Engineer: The target is a YCII-related domain-containing protein from unclassified Austwickia.

Target sequence: MPFYAVQYTYTDDAQALEAGRPAHRDYIRSFVEPGLLRASGPYPGADPDSALLIFKADSEKIVQDIIENDPFTRDHLIARHSIHEWRPLIGVFADELDD

Starting nanobody, numbered sequentially along the chain: DVQLVESGGGLVQAGGSLRVSCAASGRTSDIHAVGWFRQAPGKEREFVAAIHSIGNITYYADSVKGRFTISRDSAKNTVYLQMNSLKPEDTAVYYCAAIRKYSGFTFTDPSSYNYWGQGTQVTVSS

The predicted pose of the binder on its target:
């Protein structure tokens, strides 16, 4: 099961982001228990506001579907995103890599 | 809006198998996950299993792991719960429920579910 690094770049509508953050956080947190979301957090001080999400999922399609169903995506608060397959060769995730 | 209808309940002997179905109709594109809950007389409603439309990710209560299998036929807008190795303790009304798109959720929390079926009785005799 591959890892994926996702970066969100948010829009500049800080009030809309703050208003939508509880729904977004609840949505993203719901993937922790199934084991799909391995880590998520903002880049402190980044301009524009942005975040990193680390997924472990069977395919990129699953990750794309998660992003498309994010309340932030529904509300047009994500200006852009990127998805890259990621291999954590060194660190605490290294022993979770599938060959 | 969205309607859920369970079917397939009945009487079965301990050790037997039964499959219940949850057919969804209406605005089914709004459904993001489907779960099964059960309620025995005098007990609180408890989580059984759930399936998420994203990746068909499944989750099971510990009491049913290895015995129950949840699956989805998206062409028929139907979710199935295959119940094997049934025990008298599995006797309950089984409810189908669904989570709306864009909702945060905890699969085991009934308050996460926006739509509910009427229930179907499953009775396991000794």
């Amino acid at each position: 099961m591959p890892f994926y690094a996702v970066q969100y770049t948010y829009t500049d509508d800080a009030q809309a982001l703050e208003a939508g953050r509880p729904a977004h956080r609840d949505y993203i947190r719901s993937f922790v228990e199934p084991g799909l979301l391995r880590a998520s957090g903002p880049y402190p001080g980044a301009d524009p506001d942005s975040a990193l999400l680390i997924f472990k999922a069977d395919s990129e399609k699953i990750v794309q579907d998660i992003i498309e169903n994010d309340p932030f995506t529904r509300d047009h608060l994500i200006a852009r995103h990127s998805i890259h397959e990621w291999r954590p060769l060194i660190g605490v995730f290294a022993d979770e890599l599938d060959d | 809006d969205v309607q859920l209808v369970e079917s397939g309940g009945g009487l079965v002997q301990a050790g037997g198998s039964l499959r219940v179905s949850c057919a969804a109709s209406g605005r089914t594109s709004d459904i993001h996950a489907v779960g099964w809950f059960r309620q025995a007389p005098g007990k609180e409603r408890e989580f059984v299993a759930a399936i998420h439309s994203i990746g068909n990710i499944t989750y099971y209560a510990d009491s049913v792991k290895g015995r129950f299998t949840i699956s989805r036929d998206s062409a028929k807008n139907t979710v199935y719960l295959q119940m094997n190795s049934l025990k008298p303790e599995d006797t309950a009304v089984y409810y189908c429920a669904a989570i709306r798109k864009y909702s945060g959720f905890t699969f085991t929390d009934p308050s996460s579910y926006n739509y509910w079926g009427q229930g179907t009785q499953v009775t396991v005799s000794s």

Analyst: All structures and outcomes here are computed predictions, not measurements.

Engineer: The first trial changes the binder's Phe105 to Gly, in CDR3. What happens?

Analyst: Predicted binding is weaker, so the starting sequence remains the working design. Phe105 rests against Ser30 in a target helix, while the variant cannot be placed reliably. Removing the ring probably costs packing and may loosen the loop.

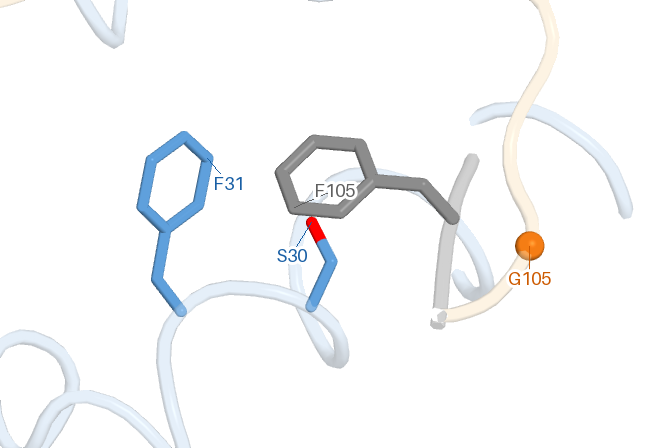
Phe105 to Gly, overlaid on the earlier pose near target Ser30 and Phe31, with the old side chain gray, the new orange and target residues blue. Each close-up shows one of several predicted models, with close polar atoms joined by dashes; some don't hold up in repeat predictions, and the text doesn't count them.

Engineer: What about Ile54 to Tyr in CDR2, with Phe105 to Ile?

Analyst: That pair is predicted to be harmful. Ile54 sits against target Ile62, Asp65, Ile66 and Asn69, where tyrosine may be too bulky. With no dependable pose, and Phe105's ring also gone, neither mutation can be singled out.

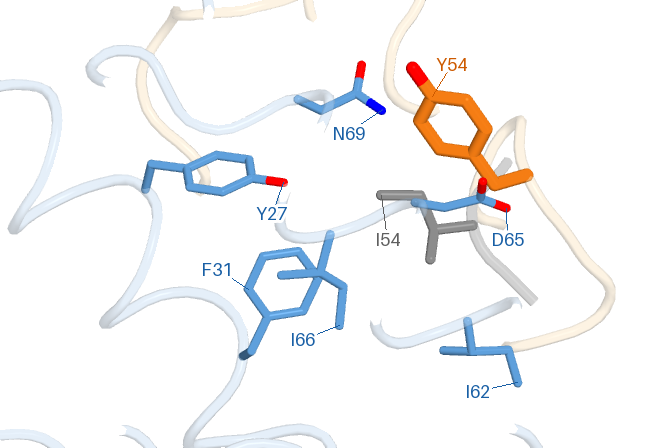
Ile54 to Tyr, overlaid on the earlier pose near target Ile62, Asp65, Ile66 and Asn69.

Engineer: And Gly104 to Lys with Phe105 to Val, both in CDR3?

Analyst: The variant is a poorer predicted binder. Gly104 only grazes target Asp26 and Tyr27. Lysine could in principle pair with that aspartate, but no trustworthy pose supports this, and valine offers target Ser30 less surface than phenylalanine does.

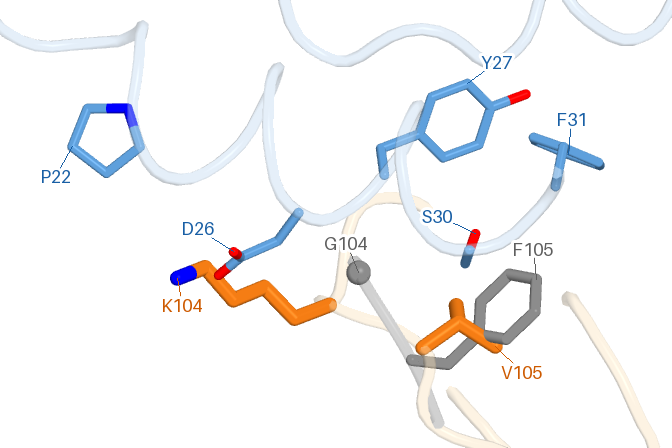
Gly104 to Lys and Phe105 to Val, overlaid on the earlier pose near target Asp26, Tyr27 and Ser30.

Engineer: How do Tyr59 to Arg in CDR2 and Tyr102 to Met in CDR3 fare?

Analyst: Together they weaken predicted binding. Tyr59 lies against target Glu33, and Tyr102 against Asn69 and Arg74. The variant's placement is uncertain, so losing aromatic packing is only a possible explanation.

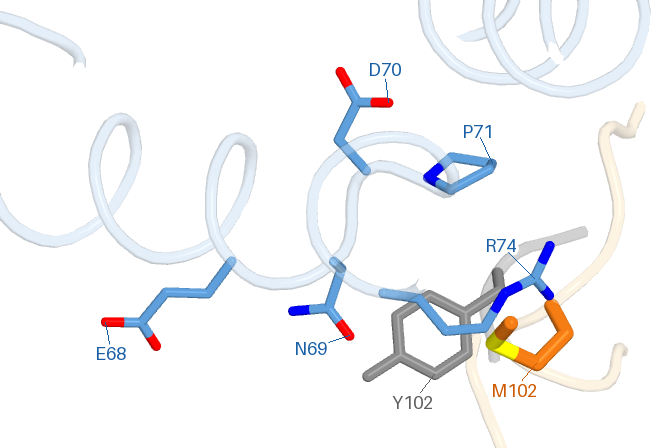
Tyr102 to Met, overlaid on the earlier pose near target Asn69, Pro71 and Arg74.

Engineer: What comes of His52 to Met in CDR2, with Thr108 to Ser in CDR3?

Analyst: Predicted binding is stronger, and both enter the working design. Like histidine, Met52 meets target Phe31, and its flexible, nonpolar chain may suit that ring. Ser108 brushes target Glu33, where threonine has no steady contact. Elsewhere, Tyr102 gains target Pro71, and Phe105's backbone hydrogen-bonds to target Ser30. The credit belongs to the pair.

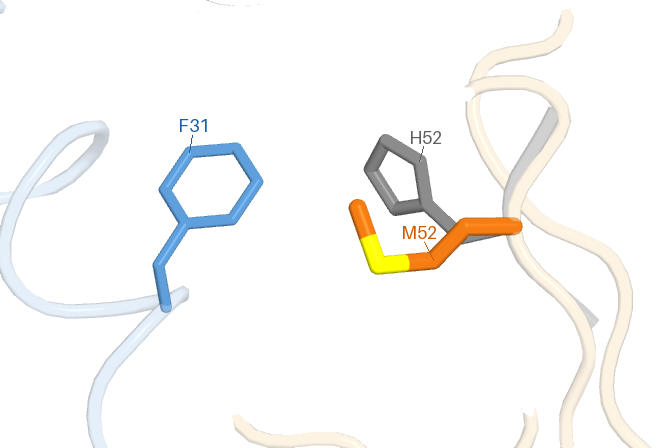
His52 to Met beside target Phe31.

Engineer: Next is Gly55 to Ala in CDR2, with Thr106 to Arg in CDR3.

Analyst: This is a better predicted binder, so both are kept. Alanine's methyl settles against target Ile62, which glycine hardly reaches, while position 106 only skims target Glu33 before and after. In CDR1, His32 gains packing with target Tyr27 and Ser30 and a hydrogen bond to Ser30. However, Tyr102 loses its packing with target Asn69 and Arg74, and Phe105 its backbone hydrogen bond. The methyl may fill a small hydrophobic gap, but its effect is not isolated.

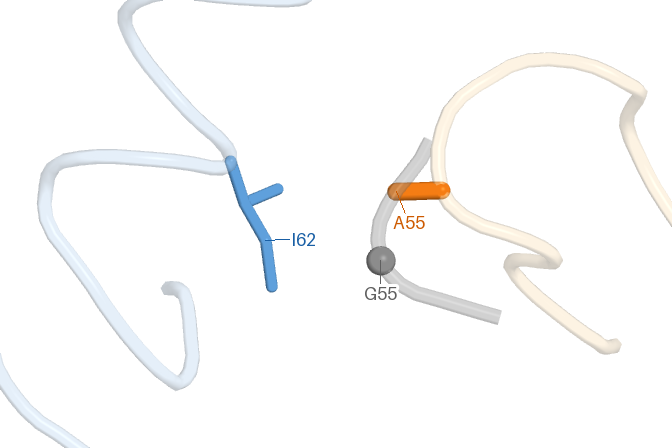
Gly55 to Ala beside target Ile62.

Engineer: What does Ser108 to Lys do alone?

Analyst: It is predicted to be very harmful. In the working design, Ser108 now hydrogen-bonds to target Glu33 through both backbone and side chain. Lysine makes no lasting contact despite its complementary charge, and His32 loses its hold on target Ser30. A short hydroxyl side chain seems to fit where a long cationic one does not.

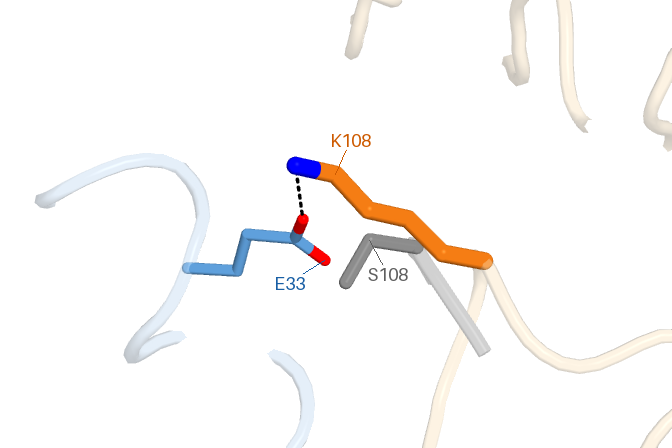
Ser108 to Lys beside target Glu33.

Engineer: And Ile57 to Trp in CDR2, with Phe105 to Thr?

Analyst: Predicted binding is far weaker. Ile57 touches target Phe31, Pro34 and Leu36, and tryptophan loses Phe31 despite being larger. Phe105 by now covers target Asp26, Arg29 and Ser30, which threonine scarcely reaches. Either loss could matter, and new contacts elsewhere apparently do not compensate.

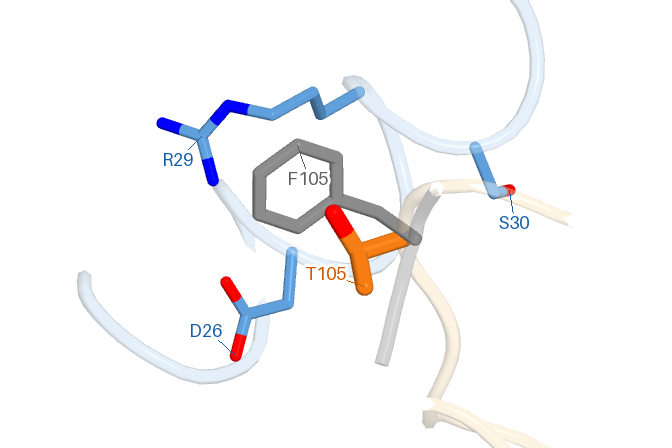
Phe105 to Thr beside target Asp26, Arg29 and Ser30.

Engineer: How about Met52 to Leu?

Analyst: Leucine gives a poorer predicted binder. Both side chains lie against target Phe31, so the local contacts do not explain it. Farther away, Phe105 loses target Asp26, which may reflect a small shift in the fit.

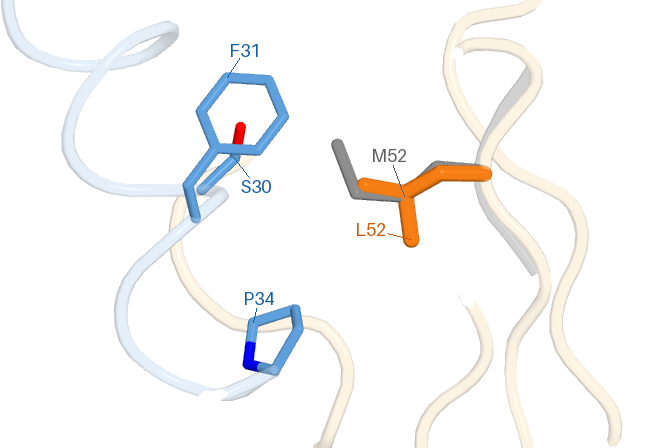
Met52 to Leu beside target Ser30, Phe31 and Pro34.

Engineer: And Ile54 to Val?

Analyst: That mutation is predicted to be helpful and joins the working design. At this stage Ile54 contacts target Tyr27, Asp65 and Asn69. Valine keeps those and adds Phe31 and Ile66. Being one carbon smaller probably lets it nestle closer to these hydrophobic residues on the target's helices.

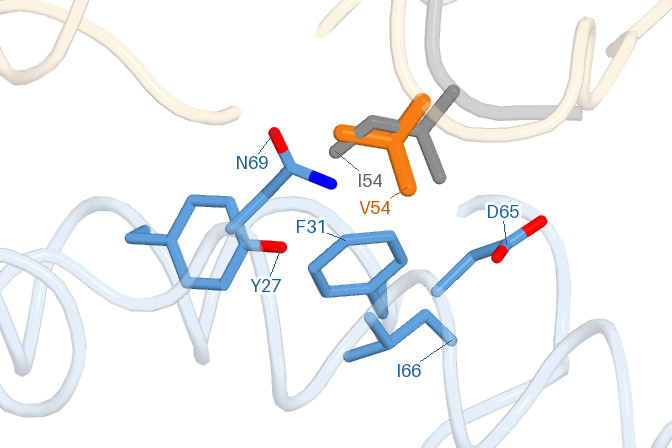
Ile54 to Val among target Tyr27, Phe31, Asp65, Ile66 and Asn69.

Engineer: What happens with Ala55 to Phe?

Analyst: Predicted binding becomes much weaker. Phenylalanine trades alanine's contact with target Ile62 for Asp65, and the binder's Val54 loses target Phe31, Asp65 and Ile66. The ring seems too large and may lever its neighbour away.

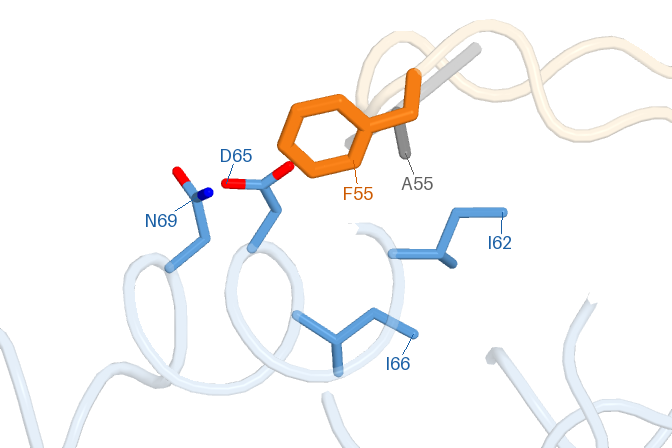
Ala55 to Phe beside target Ile62, Asp65, Ile66 and Asn69.

Engineer: What about Tyr59 to Phe with Ser108 to Asp?

Analyst: The result is a far poorer predicted binder. Tyr59 lies along target Glu33 and Pro34, and Ser108 hydrogen-bonds to Glu33, but the variant has no reliable pose. Aspartate may repel the glutamate, although tyrosine's missing hydroxyl could also contribute.

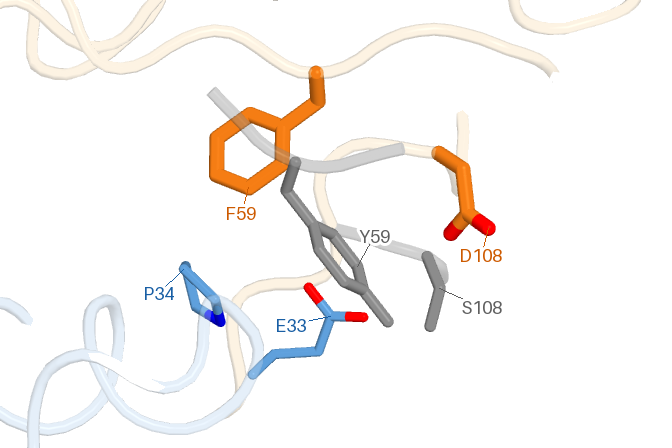
Tyr59 to Phe and Ser108 to Asp beside target Glu33 and Pro34.

Engineer: How does Tyr102 to Val fare?

Analyst: It is predicted to be harmful. Tyr102 now spans target Ala23, Tyr27 and Pro71 and hydrogen-bonds to Arg74. Valine meets only target Asp26, while Phe105 slips off Asp26 and Arg29. Tyrosine's reach and polar tip probably help it bridge these helices.

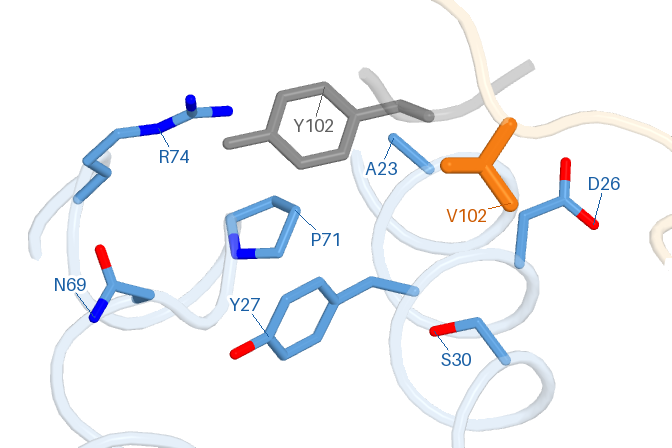
Tyr102 to Val near target Ala23, Asp26, Tyr27, Pro71 and Arg74.

Engineer: And Tyr59 to Met, with Phe107 to Tyr in CDR3?

Analyst: Predicted binding is weaker for the pair. Met59 keeps target Pro34 but loses Glu33. Tyr107 retains phenylalanine's packing with target Ser30 and Pro34 and its backbone hydrogen bond to Glu33, adding packing against Glu33 and a hydrogen bond to Ser30's backbone. His32 loses target Tyr27. The losses may outweigh the gains, but the cause cannot be pinned on either mutation.

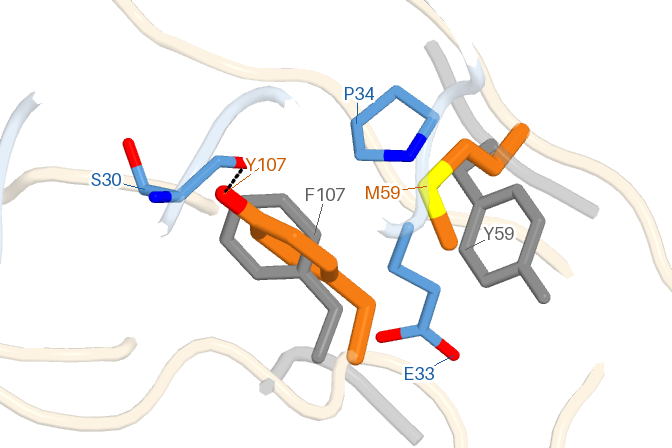
Tyr59 to Met and Phe107 to Tyr beside target Ser30, Glu33 and Pro34.

Engineer: What comes of Val54 to Leu with Gly104 to Asn?

Analyst: They are predicted to be very harmful together. Val54 fits closely against the target's helices, and Gly104 just brushes target Asp26. Added bulk could crowd either site, though the variant cannot be positioned well enough to tell.

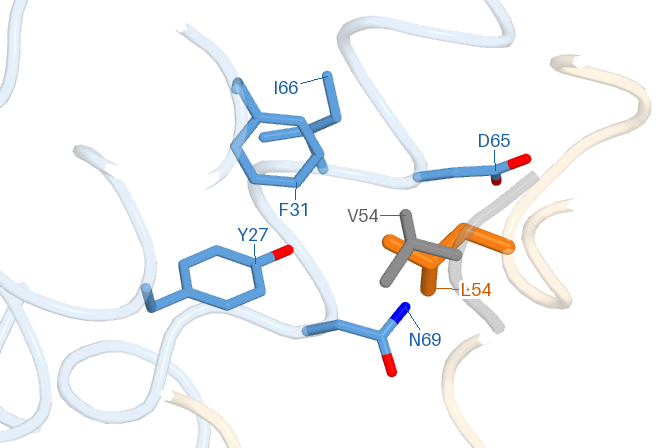
Val54 to Leu among target Tyr27, Phe31, Asp65, Ile66 and Asn69.

Engineer: Next is Ile57 to Thr with Tyr102 to Arg.

Analyst: This makes a much poorer predicted binder. Ile57 covers a hydrophobic patch of target Phe31, Pro34, Leu36 and Ile66, which threonine probably suits less well. Arginine would put a positive charge near target Arg74, tyrosine's hydrogen-bond partner. Both ideas are tentative without a credible pose.

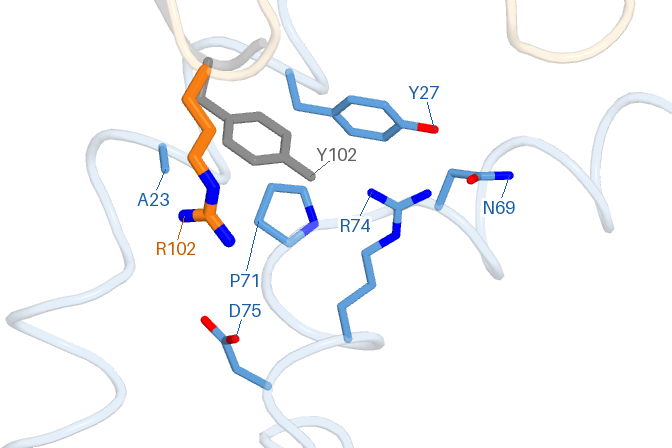
Tyr102 to Arg near target Ala23, Tyr27, Pro71 and Arg74.

Engineer: What does Val54 to Met do?

Analyst: Predicted binding is far weaker. Methionine touches the same target residues as valine, but Ala55 loses target Ile62. That alone hardly explains so large a drop, though crowding would fit valine's advantage over isoleucine and the paired trials with leucine and tyrosine.

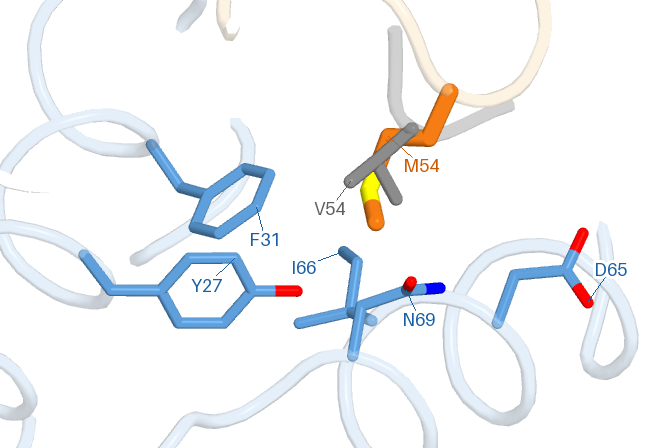
Val54 to Met among target Tyr27, Phe31, Asp65, Ile66 and Asn69.

Engineer: And Phe107 to Trp?

Analyst: Tryptophan is predicted to be very harmful. It keeps target Pro34 and the backbone bond to Glu33, and exchanges packing against Ser30 for a hydrogen bond to that residue's backbone. Met52 and Ile57 gain contacts, but His32 loses packing with target Ser30, and Val54 with Phe31 and Asp65. The larger ring may shift how the whole binder sits.

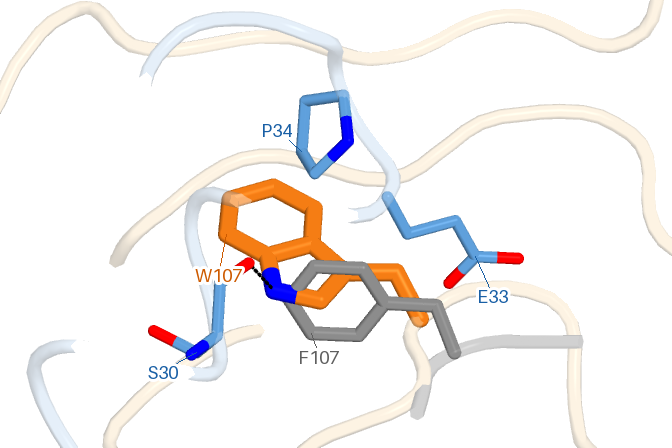
Phe107 to Trp beside target Ser30, Glu33 and Pro34.

Engineer: How about His32 to Gln with Met52 to His?

Analyst: The pair is predicted to be harmless but brings no clear gain, so the working design stands. His32 rests against target Tyr27 and Ser30 and hydrogen-bonds to Ser30, whereas glutamine only grazes that area. His52 keeps the contact with target Phe31 and makes its own hydrogen bond to Ser30, which may compensate.

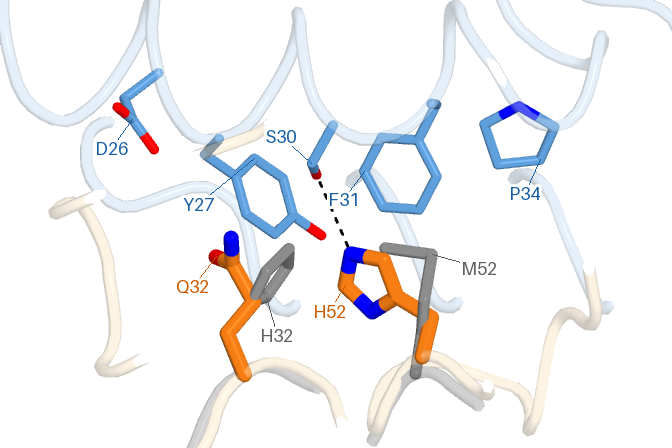
His32 to Gln and Met52 to His near target Tyr27, Ser30 and Phe31.

Engineer: Which design is best overall?

Analyst: The one carrying His52 to Met, Ile54 to Val, Gly55 to Ala, Thr106 to Arg and Thr108 to Ser. It is a far better predicted binder than the start, with a confidently modelled interface.

Final sequence: DVQLVESGGGLVQAGGSLRVSCAASGRTSDIHAVGWFRQAPGKEREFVAAIMSVANITYYADSVKGRFTISRDSAKNTVYLQMNSLKPEDTAVYYCAAIRKYSGFRFSDPSSYNYWGQGTQVTVSS

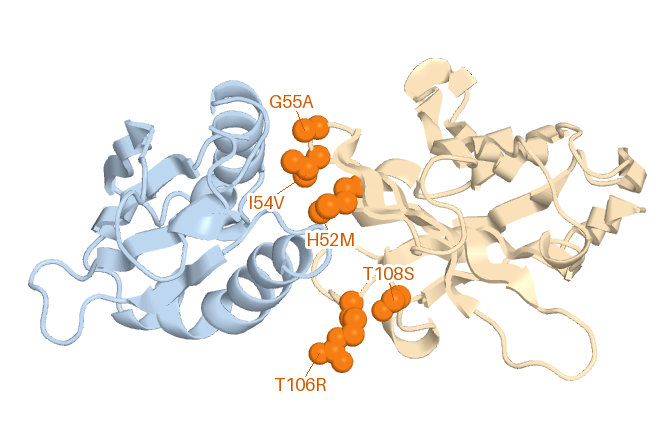
The whole final complex, with the target pale blue, the binder pale orange and side chains that differ from the start as orange spheres.

Engineer: What does this target want from a binder?

Analyst: The predictions favor closely sized, nonpolar side chains in CDR2. Val54 fits among target Tyr27, Phe31, Asp65, Ile66 and Asn69, with Ala55 against target Ile62. Met52 meets target Phe31, and Ile57 covers the adjoining hydrophobic patch.

Around these, they favor aromatic rings: Tyr102 between target Tyr27, Pro71 and Arg74, Phe105 over target Asp26, Arg29 and Ser30, and Tyr59 and Phe107 by the target's Glu33 and Pro34 loop. They also favor hydrogen bonds to target Glu33, from Ser108 and Phe107's backbone, and to target Ser30, from His32 or possibly a histidine at binder position 52.

In the binder, they argue against extra bulk at 54, 55 and 107, leucine at 52, lysine at 108, and small replacements for the rings at 102 and 105. Paired mutations suggest, less firmly, avoiding like charges beside target Glu33 and Arg74. Even a side chain that keeps or adds contacts can weaken predicted binding, apparently by unsettling the fit elsewhere.